Designing an antibody Fv against a Streptomyces DUF7848 protein

How does an antibody grip a surface of acidic loops, scattered arginines and a few exposed hydrophobic side chains? Charged groups need partners to repay the water they lose, while nonpolar patches need a close fit. This is the problem posed by the DUF7848 domain-containing protein from Streptomyces. Every structure and binding outcome here comes from a model, and none is measured.

Target sequence: MAAWLLTPDRTGSEAIYEVECTSCLAGSGPADDDDGPAVWALRHARQTGHTGFRRIVTDFQRALAAD

Starting design: VH: EVQLVESGGGLVQPGGSLRLSCATSGFNFKYFSMSWVRQPPGKALEWLGFIRSIFAGGTTEYSASVKGRFSISRDNSQSILYLQMNTLRAEDSATYYCARSFTKRGPFRYWGQGTSVTVSS VL: DIVMTQSPSSLAVSAGEKVTMSCKSSQSVYYESSENNLLAWYQQKPGQSPKLLIYWADILASGVPDRFTGSGSGTDFTLTINGVQAEDLAVYYCKQSLTGYTFGGGTKLELK

Backbone model:
């Protein structure tokens, strides 16, 4: 039996982050860190009163045989 | 770690051609947009064009300054970006950088070290 | 094309001082779809490739010291360095990414 493991497909590259308002479906657009999307969400809430957000995180994995 | 390494620069005569390569590693290349940017000695940065990720259709766009003379392509299996430069002129002399963004409107988080192109008689 | 105009072209300050520099675009760089200004700042130290400092006008990129601050909207943007240090000797470029990409002409920061 070959065991398989999911592992990160890379090192040194951050995930890609984005938020989308669940009320109006406006979104921040993607960023190379979490700071921009988080600030965007807080500003959107202040400007619109919408408080719910979908957080989208994209990273990459690779399956490797463990044996 | 993310690495972008340009190569293929050199000395070329006016009217000549060169092909630059940008070897990439440390990220899933085919999901990212890639741009070429140049900088003449002592001058400002100039964006030349980009190629979209395969996810976004793999299409290209160019600045007016190089449209029709330069062509961007990518080899997603080898994770290499290319710039074909034809009909070279003296004003094309510059350091050429490749840069990565997730979308066509994204910032350039990662840059290569640059490769030098000199166009002179 | 959106023209990006930076000023001043160069400036010299002493270590520890506050520095501001301007970037103005010929058209708004605000993107309605993502509700942000598509304006970034890059630092280029002598002999090096550019490094991202700020994106979306005022978001500090990961790993950048918090003495760097971006501000502005629409057509008028400012980069501020609060307490300039020796390693900040560089040329600073702004860039819009709303329609294509356009860099400003750069502001060269010198110490002393």
């Amino acid at each position: 039996m070959a065991a398989w493991l999911l592992t990160p497909d890379r090192t040194g590259s951050e995930a890609i982050y984005e938020v989308e308002c669940t009320s109006c479906l406006a979104g921040s657009g993607p960023a190379d860190d979490d700071d921009g999307p988080a600030v965007w969400a807080l500003r959107h809430a202040r400007q619109t009163g919408h408080t719910g957000f979908r957080r989208i995180v994209t990273d990459f994995q690779r399956a490797l045989a463990a044996d | 770690e993310v690495q972008l390494v340009e190569s293929g620069g050199g000395l070329v005569q006016p009217g000549g051609s060169l092909r630059l390569s940008c070897a990439t590693s440390g990220f899933n290349f085919k999901y990212f947009s890639m741009s070429w940017v140049r900088q003449p000695p002592g001058k400002a940065l100039e964006w030349l064009g980009f190629i979209r990720s395969i996810f976004a259709g793999g299409t290209t766009e160019y600045s007016a300054s190089v449209k029709g003379r330069f062509s961007i392509s990518r080899d997603n299996s080898q994770s290499i970006l290319y710039l074909q430069m034809n009909t070279l002129r003296a004003e094309d002399s510059a350091t050429y950088y490749c840069a990565r963004s997730f979308t066509k409107r994204g910032p350039f988080r990662y840059w290569g070290q640059g490769t030098s192109v000199t166009v002179s008689s | 094309d959106i023209v990006m105009t930076q000023s001043p072209s160069s400036l010299a300050v002493s270590a520890g001082e506050k520095v501001t520099m301007s970037c103005k675009s010929s058209q708004s760089v605000y993107y309605e779809s993502s509700e942000n200004n598509l304006l970034a700042w890059y630092q280029q130290k002598p002999g090096q490739s550019p490094k991202l400092l700020i994106y979306w006008a005022d978001i500090l990129a990961s790993g950048v010291p918090d003495r760097f601050t971006g501000s502005g909207s629409g057509t008028d943007f400012t980069l501020t360095i609060n307490g300039v240090q020796a390693e900040d000797l560089a040329v600073y470029y702004c860039k819009q990414s709303l329609t294509g990409y356009t860099f400003g002409g750069g502001t060269k920061l010198e110490l002393k």

Numbering runs sequentially along each chain, not by an antibody scheme. Binder residues are marked heavy or light, and all others belong to the target. Each trial modifies the best design so far and is compared with it; changes carry forward only where stated.

1. Problem: Heavy Tyr31 rests on Phe60, heavy Thr103 on Pro30, and light Leu60 grazes Asp33 and Asp35. How would you describe the predicted impact of heavy Y31W and T103N with light L60F? Solution: Negative. The tryptophan reaches Thr58 as well as Phe60, but the asparagine only brushes Pro30. Heavy Phe32 loses Phe60, and light Trp56 loses Pro30. The extra bulk may disturb neighbouring packing.

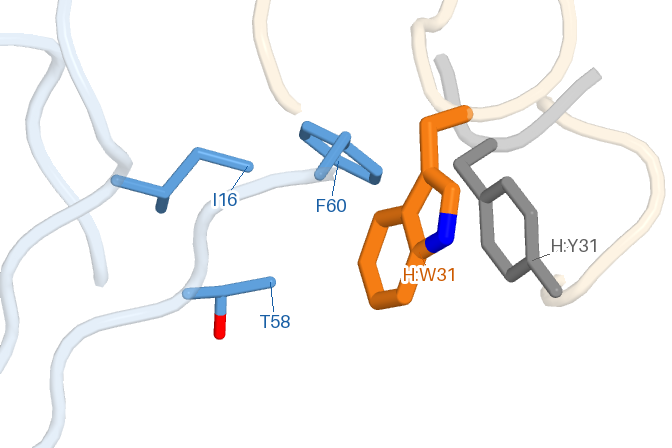
Heavy Y31W beside Ile16, Thr58 and Phe60, with the old side chain gray, the new one orange and target residues blue. The close-ups each come from a single predicted structure, whose polar contacts are dashed; the description keeps to bonds found in a majority of the models.

2. Problem: Heavy Gly26 skims the Arg10–Ser13 loop, heavy Tyr31 contacts Phe60, and light Asp58 forms a salt bridge with Arg43. What is the expected affinity change for heavy G26P and Y31F with light D58G? Solution: A large decrease. Proline meets Thr11 and phenylalanine keeps Phe60, but the Arg43 bridge disappears, as does that between heavy Arg109 and Glu14. New hydrogen bonds to Arg43 apparently cannot replace the charge pairs.

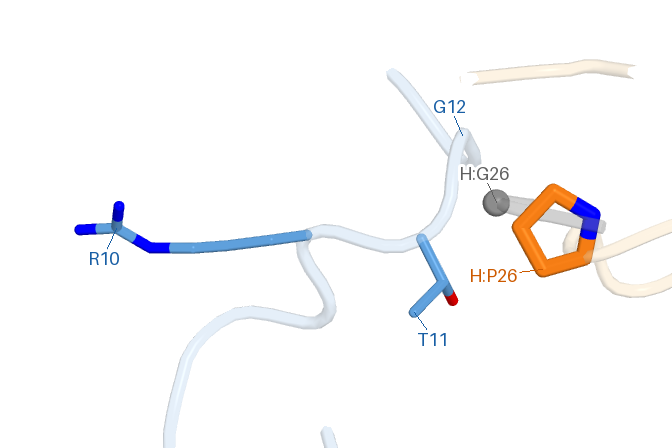
Heavy G26P near Arg10, Thr11 and Gly12.

3. Problem: Heavy Arg100 pairs with Asp32 and hydrogen-bonds to Ser13, heavy Arg109 pairs with Glu14, and light Glu35 contacts Trp40 and His44. What do heavy R100N and R109K with light E35W do to predicted affinity? Solution: They lower it sharply, leaving no reliable binding geometry. Removing a positive charge from beside the acidic loop could be responsible, as could the bulky tryptophan.

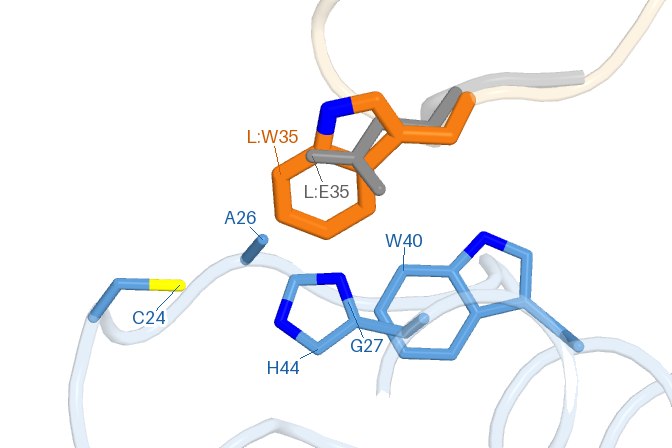
Light E35W near Trp40 and His44, laid onto the earlier design's pose.

4. Problem: Heavy Phe32 covers Ile16 and Phe60, while heavy Arg109 and light Asp58 pair with Glu14 and Arg43. How would you describe the modelled impact of heavy F32L and R109M with light D58W? Solution: Strongly negative. The model cannot place the binder with confidence. Two bridging charges and an aromatic ring go at once, and each loss may contribute.

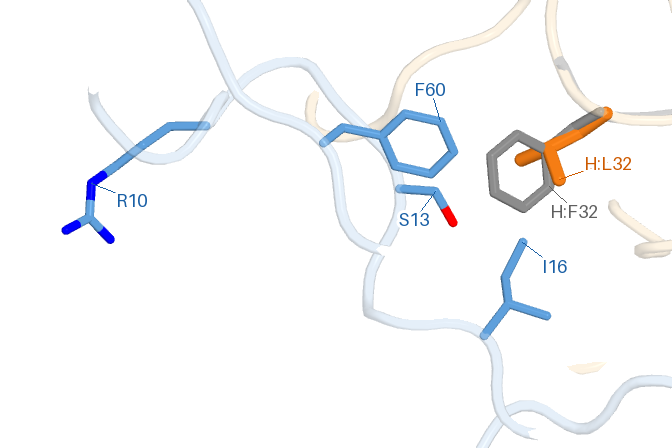
Heavy F32L near Ile16 and Phe60.

5. Problem: Heavy Asn28 and Tyr31 flank Phe60, and light Ser33 grazes Gly27. What is the expected affinity change for heavy N28A and Y31H with light S33K? Solution: An increase, and all three changes carry forward. Alanine and histidine still touch Phe60, and lysine remains peripheral. Smaller side chains may settle better around the ring, and lysine may suit the acidic target, but the contacts do not explain the gain.

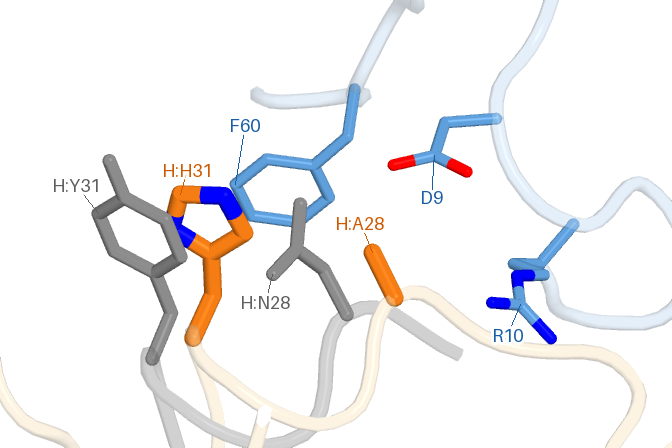
Heavy N28A and Y31H near Asp9, Arg10 and Phe60.

6. Problem: Heavy Ala28 touches Phe60, heavy Phe32 covers Ile16 and Phe60, and heavy Pro107 brushes Asp32. What do heavy A28N, F32Y and P107K do to predicted affinity? Solution: They lower it greatly, and no dependable pose emerges. The starting design accommodates that asparagine, so suspicion falls on the hydroxyl added at a hydrophobic patch or the lysine in CDR-H3.

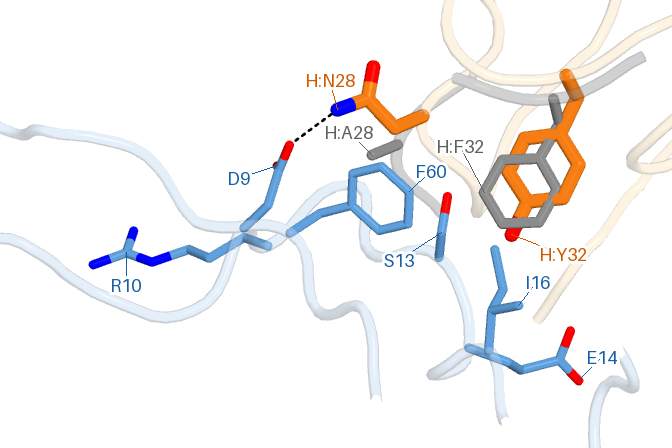
Heavy A28N and F32Y near Arg10, Ile16 and Phe60.

7. Problem: The backbone of heavy Gly26 hydrogen-bonds to Gly12 and Ser13, heavy Phe27 skims Arg10 and Ser13, and heavy Phe102 lies against Ile16 and Pro30. How would you describe the predicted impact of heavy G26A, F27I and F102T? Solution: Negligible. Threonine keeps both nonpolar contacts and bonds to Asp32, while isoleucine reaches Asp9 and Arg62. Alanine gives up the backbone bonds, and heavy Arg100 loses its Asp32 bridge. Gains and losses seem to cancel.

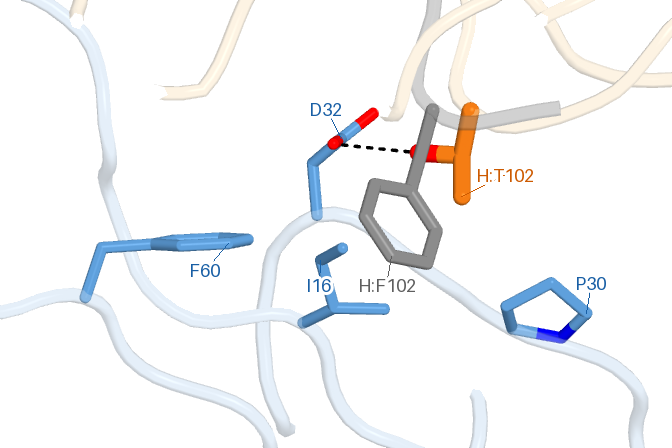
Heavy F102T near Ile16, Pro30 and Asp32.

8. Problem: Heavy Lys30 and Gly106 make no lasting contact, and light Ser34 has a backbone hydrogen bond with Trp40. What is the expected affinity change for heavy K30E and G106S with light S34N? Solution: An increase, and all three carry forward. Glutamate forms salt bridges with Arg10 and Arg62, despite nearby Asp9. Asparagine keeps the Trp40 bond, adds one to the Gly27 backbone and touches Ser28; serine just brushes Pro30. The charge reversal and added hydrogen bond plausibly share the credit.

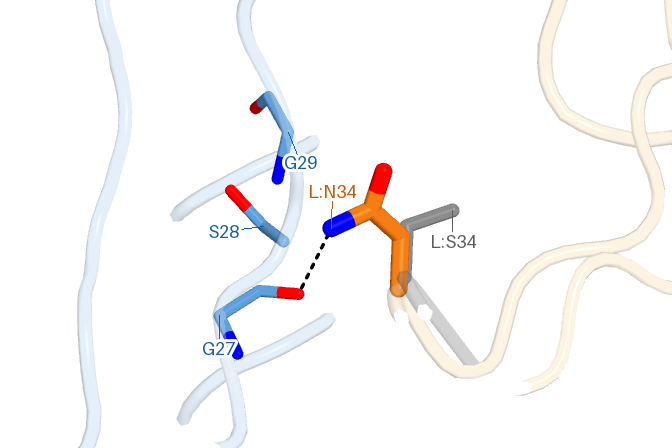
Light S34N beside Gly27, Ser28 and Gly29.

9. Problem: Heavy Phe29 grazes Arg10, heavy Glu30 bridges Arg10 and Arg62, and light Asn36 bonds to the Ser28 backbone. What do heavy F29Y and E30D with light N36K do to modelled affinity? Solution: They lower it steeply. All those contacts survive, although heavy Val2 and Arg100 lose Ser13 amid other shifts. The contacts leave so large a drop unexplained.

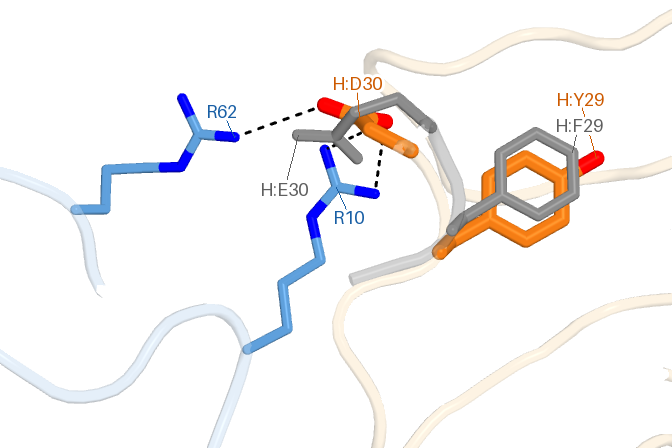
Heavy E30D and F29Y near Arg10 and Arg62.

10. Problem: Heavy Gly26 bonds to Gly12 and Ser13, heavy Ala28 touches Phe60, and heavy Arg109 pairs with Glu14. How would you describe the predicted impact of heavy G26H, A28Q and R109K? Solution: Negligible. Histidine preserves the backbone bonds, and glutamine adds bonds to the Asp9 and Arg10 backbone, though two hydrogen bonds elsewhere vanish. Lysine keeps the Glu14 bridge, suggesting that either positive side chain serves and that trial 3 suffers more from its other changes.

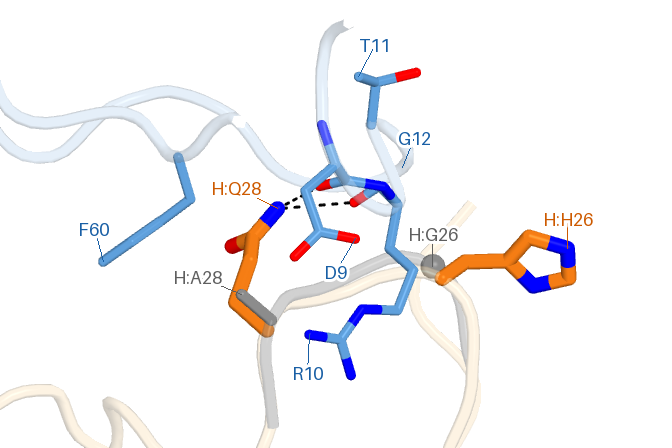
Heavy G26H and A28Q near Asp9, Arg10, Gly12 and Phe60.

11. Problem: Heavy Pro107 grazes Asp32, light Lys33 grazes Ala26 and Gly27, and light Leu60 grazes Asp33 and Asp35. What is the expected affinity change for heavy P107D with light K33R and L60I? Solution: None to speak of. All three replacements stay at the fringe, which probably explains why even an added acid near Asp32 is tolerated.

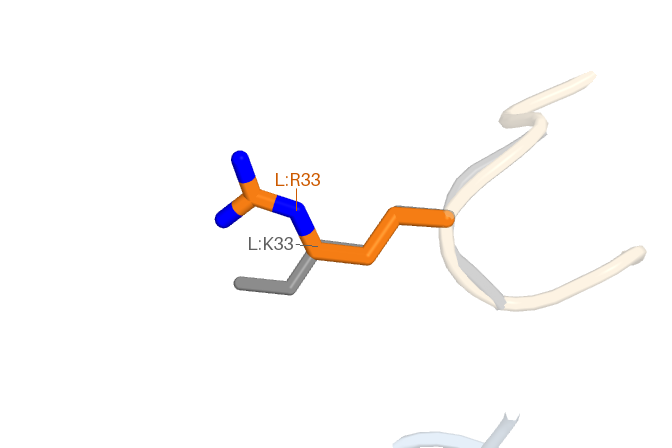
Light K33R, with no target residue close enough to draw.

12. Problem: Heavy Ala28 and His31 touch Phe60, while light Asn34 engages Gly27, Ser28 and Trp40. What do heavy A28D and H31Y with light N34S do to predicted affinity? Solution: They lower it. Phe60 stays covered, but serine keeps only the Trp40 bond. The aspartate sits near the like-charged Asp9, and heavy Glu30 loses Arg10. Repulsion and lost polar contacts probably both matter.

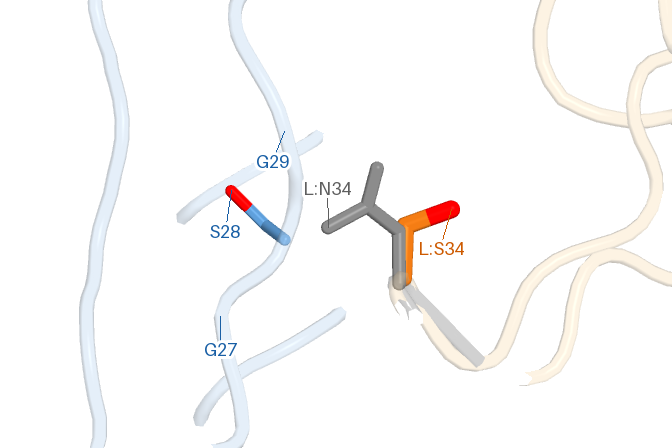
Light N34S beside Gly27, Ser28 and Gly29.

13. Problem: Heavy Phe27 skims Arg10 and Ser13, heavy Ala28 touches Phe60, and light Tyr55 hydrogen-bonds to Asp33 and the Gly36 backbone. How would you describe the modelled impact of heavy F27P and A28R with light Y55F? Solution: Strongly negative. Arginine still meets Phe60, but without the hydroxyl, light Phe55 retains only a contact with Ala31. Heavy Gly26 also loses its backbone bonds, perhaps because the adjacent proline reshapes the loop.

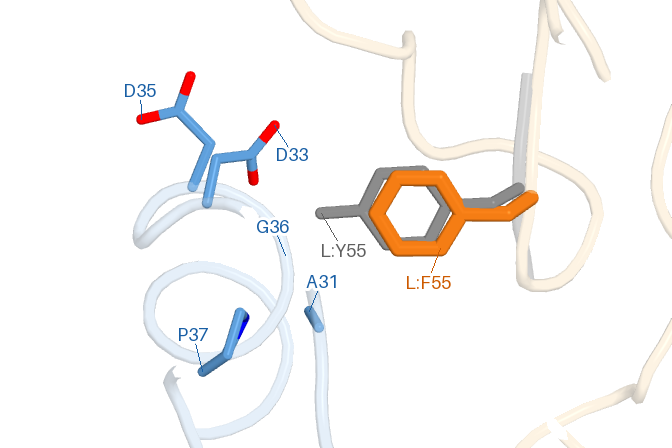
Light Y55F near Ala31, Asp33 and Gly36.

14. Problem: Heavy Phe102 covers Ile16 and Pro30, heavy Tyr110 bonds to Glu14, and light Ser62 has a backbone bond with Asp33. What is the expected affinity change for heavy F102Y and Y110N with light S62D? Solution: A large decrease. The new tyrosine preserves the packing, but asparagine loses Glu14, aspartate confronts Asp33, and contacts with Gly12 and Ser13 loosen. A missing donor and an added acid probably both suit this acidic surface poorly.

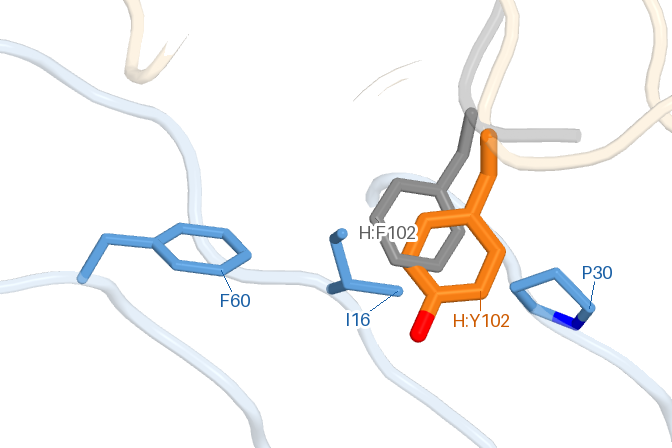
Heavy F102Y near Ile16, Pro30 and Phe60.

15. Problem: Heavy Arg109 pairs with Glu14, light Tyr55 bonds to Asp33 and Gly36, and light Leu60 brushes Asp33 and Asp35. What do heavy R109G with light Y55D and L60M do to predicted affinity? Solution: They lower it drastically, and the binder's placement becomes uncertain. Likely causes are the deleted positive charge and an acid replacing the ring beside Asp33.

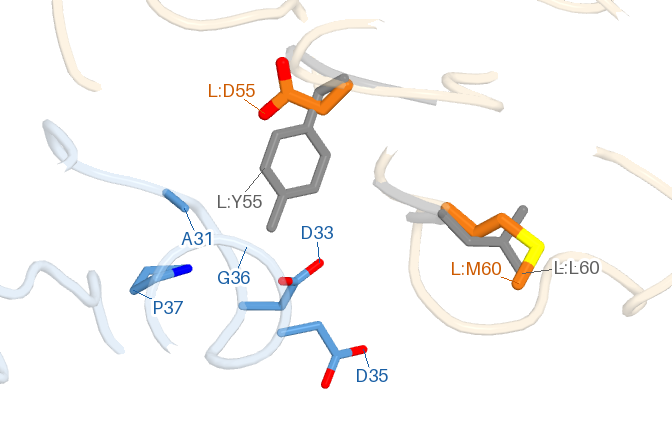
Light Y55D and L60M near Asp33, Asp35 and Gly36, laid onto the earlier design's pose.

16. Problem: Heavy Tyr110 bonds to Glu14, light Trp56 spans Ser28, Gly29, Ala31, Gly36 and Pro37, and light Ile59 meets Asp35, Gly36 and Val39. How would you describe the predicted impact of heavy Y110N with light W56L and I59W? Solution: Strongly negative, with no trustworthy pose. Leucine probably cannot cover this flat stretch as an indole does, the new tryptophan may crowd the helix, and the Glu14 donor is shortened again.

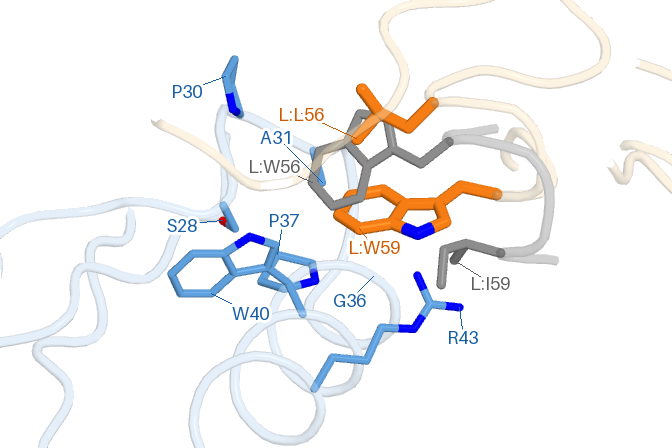
Light I59W and W56L near Ala31, Gly36, Pro37 and Trp40.

17. Problem: Heavy Gly26 bonds to Gly12 and Ser13, light Asn34 to Gly27 and Trp40, and light Ser62 to Asp33. What is the expected affinity change for heavy G26Q with light N34H and S62N? Solution: None to speak of. Glutamine keeps the backbone bonds, and histidine trades the Gly27 bond for contact with Gly29. The Asp33 bond goes too, suggesting that it is dispensable.

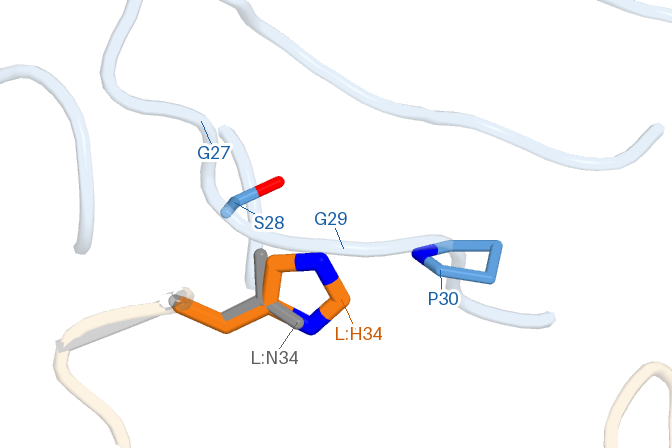
Light N34H beside Gly27, Ser28 and Gly29.

18. Problem: Light Lys33 grazes Ala26 and Gly27, light Asp58 pairs with Arg43, and light Leu60 grazes Asp33 and Asp35. What do light K33S, D58L and L60Y do to modelled affinity? Solution: They lower it. Neither leucine nor tyrosine holds a contact, and light Glu35 leaves Trp40. As in trial 2, Arg43 finds other hydrogen bonds that seem not to replace its salt bridge.

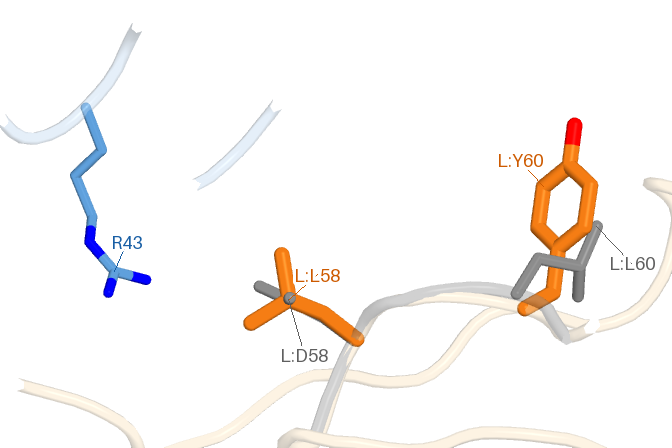
Light L60Y and D58L near Arg43.

The best design overall comes from trial 8 and carries heavy N28A, K30E, Y31H and G106S with light S33K and S34N. It is predicted to bind far better than the starting design, through a confidently modelled interface.

Final design: VH: EVQLVESGGGLVQPGGSLRLSCATSGFAFEHFSMSWVRQPPGKALEWLGFIRSIFAGGTTEYSASVKGRFSISRDNSQSILYLQMNTLRAEDSATYYCARSFTKRSPFRYWGQGTSVTVSS VL: DIVMTQSPSSLAVSAGEKVTMSCKSSQSVYYEKNENNLLAWYQQKPGQSPKLLIYWADILASGVPDRFTGSGSGTDFTLTINGVQAEDLAVYYCKQSLTGYTFGGGTKLELK

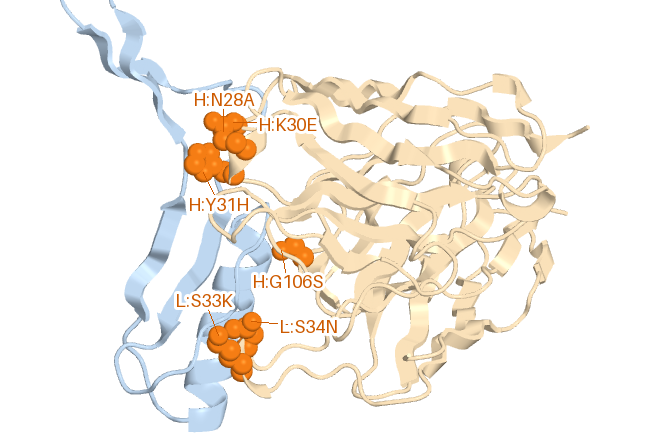
The final complex, with the target pale blue, the binder pale orange and side chains that differ from the start as orange spheres.

What does this target want? Because changes come in groups, each preference is an inference. The predictions favor complementary charges: heavy Glu30 against Arg10 and Arg62, heavy Arg100 against Asp32, arginine or lysine at heavy 109 against Glu14, and light Asp58 against Arg43. They favor tyrosines at heavy 110 and light 55, whose hydroxyls can reach Glu14 and Asp33, and asparagine or histidine at light 34 along the Gly27–Gly29 loop.

For packing, they favor heavy Phe32 over Ile16 and Phe60, with alanine or glutamine at heavy 28 and histidine at heavy 31 alongside. Phenylalanine or threonine at heavy 102 covers Pro30, while light Trp56 and Ile59 fit the start of the helix. The predictions argue against removing the bridging charges, shrinking light Trp56, putting proline at heavy 26 or 27, and placing acids at heavy 28, light 55 or light 62, where the target's own aspartates lie close.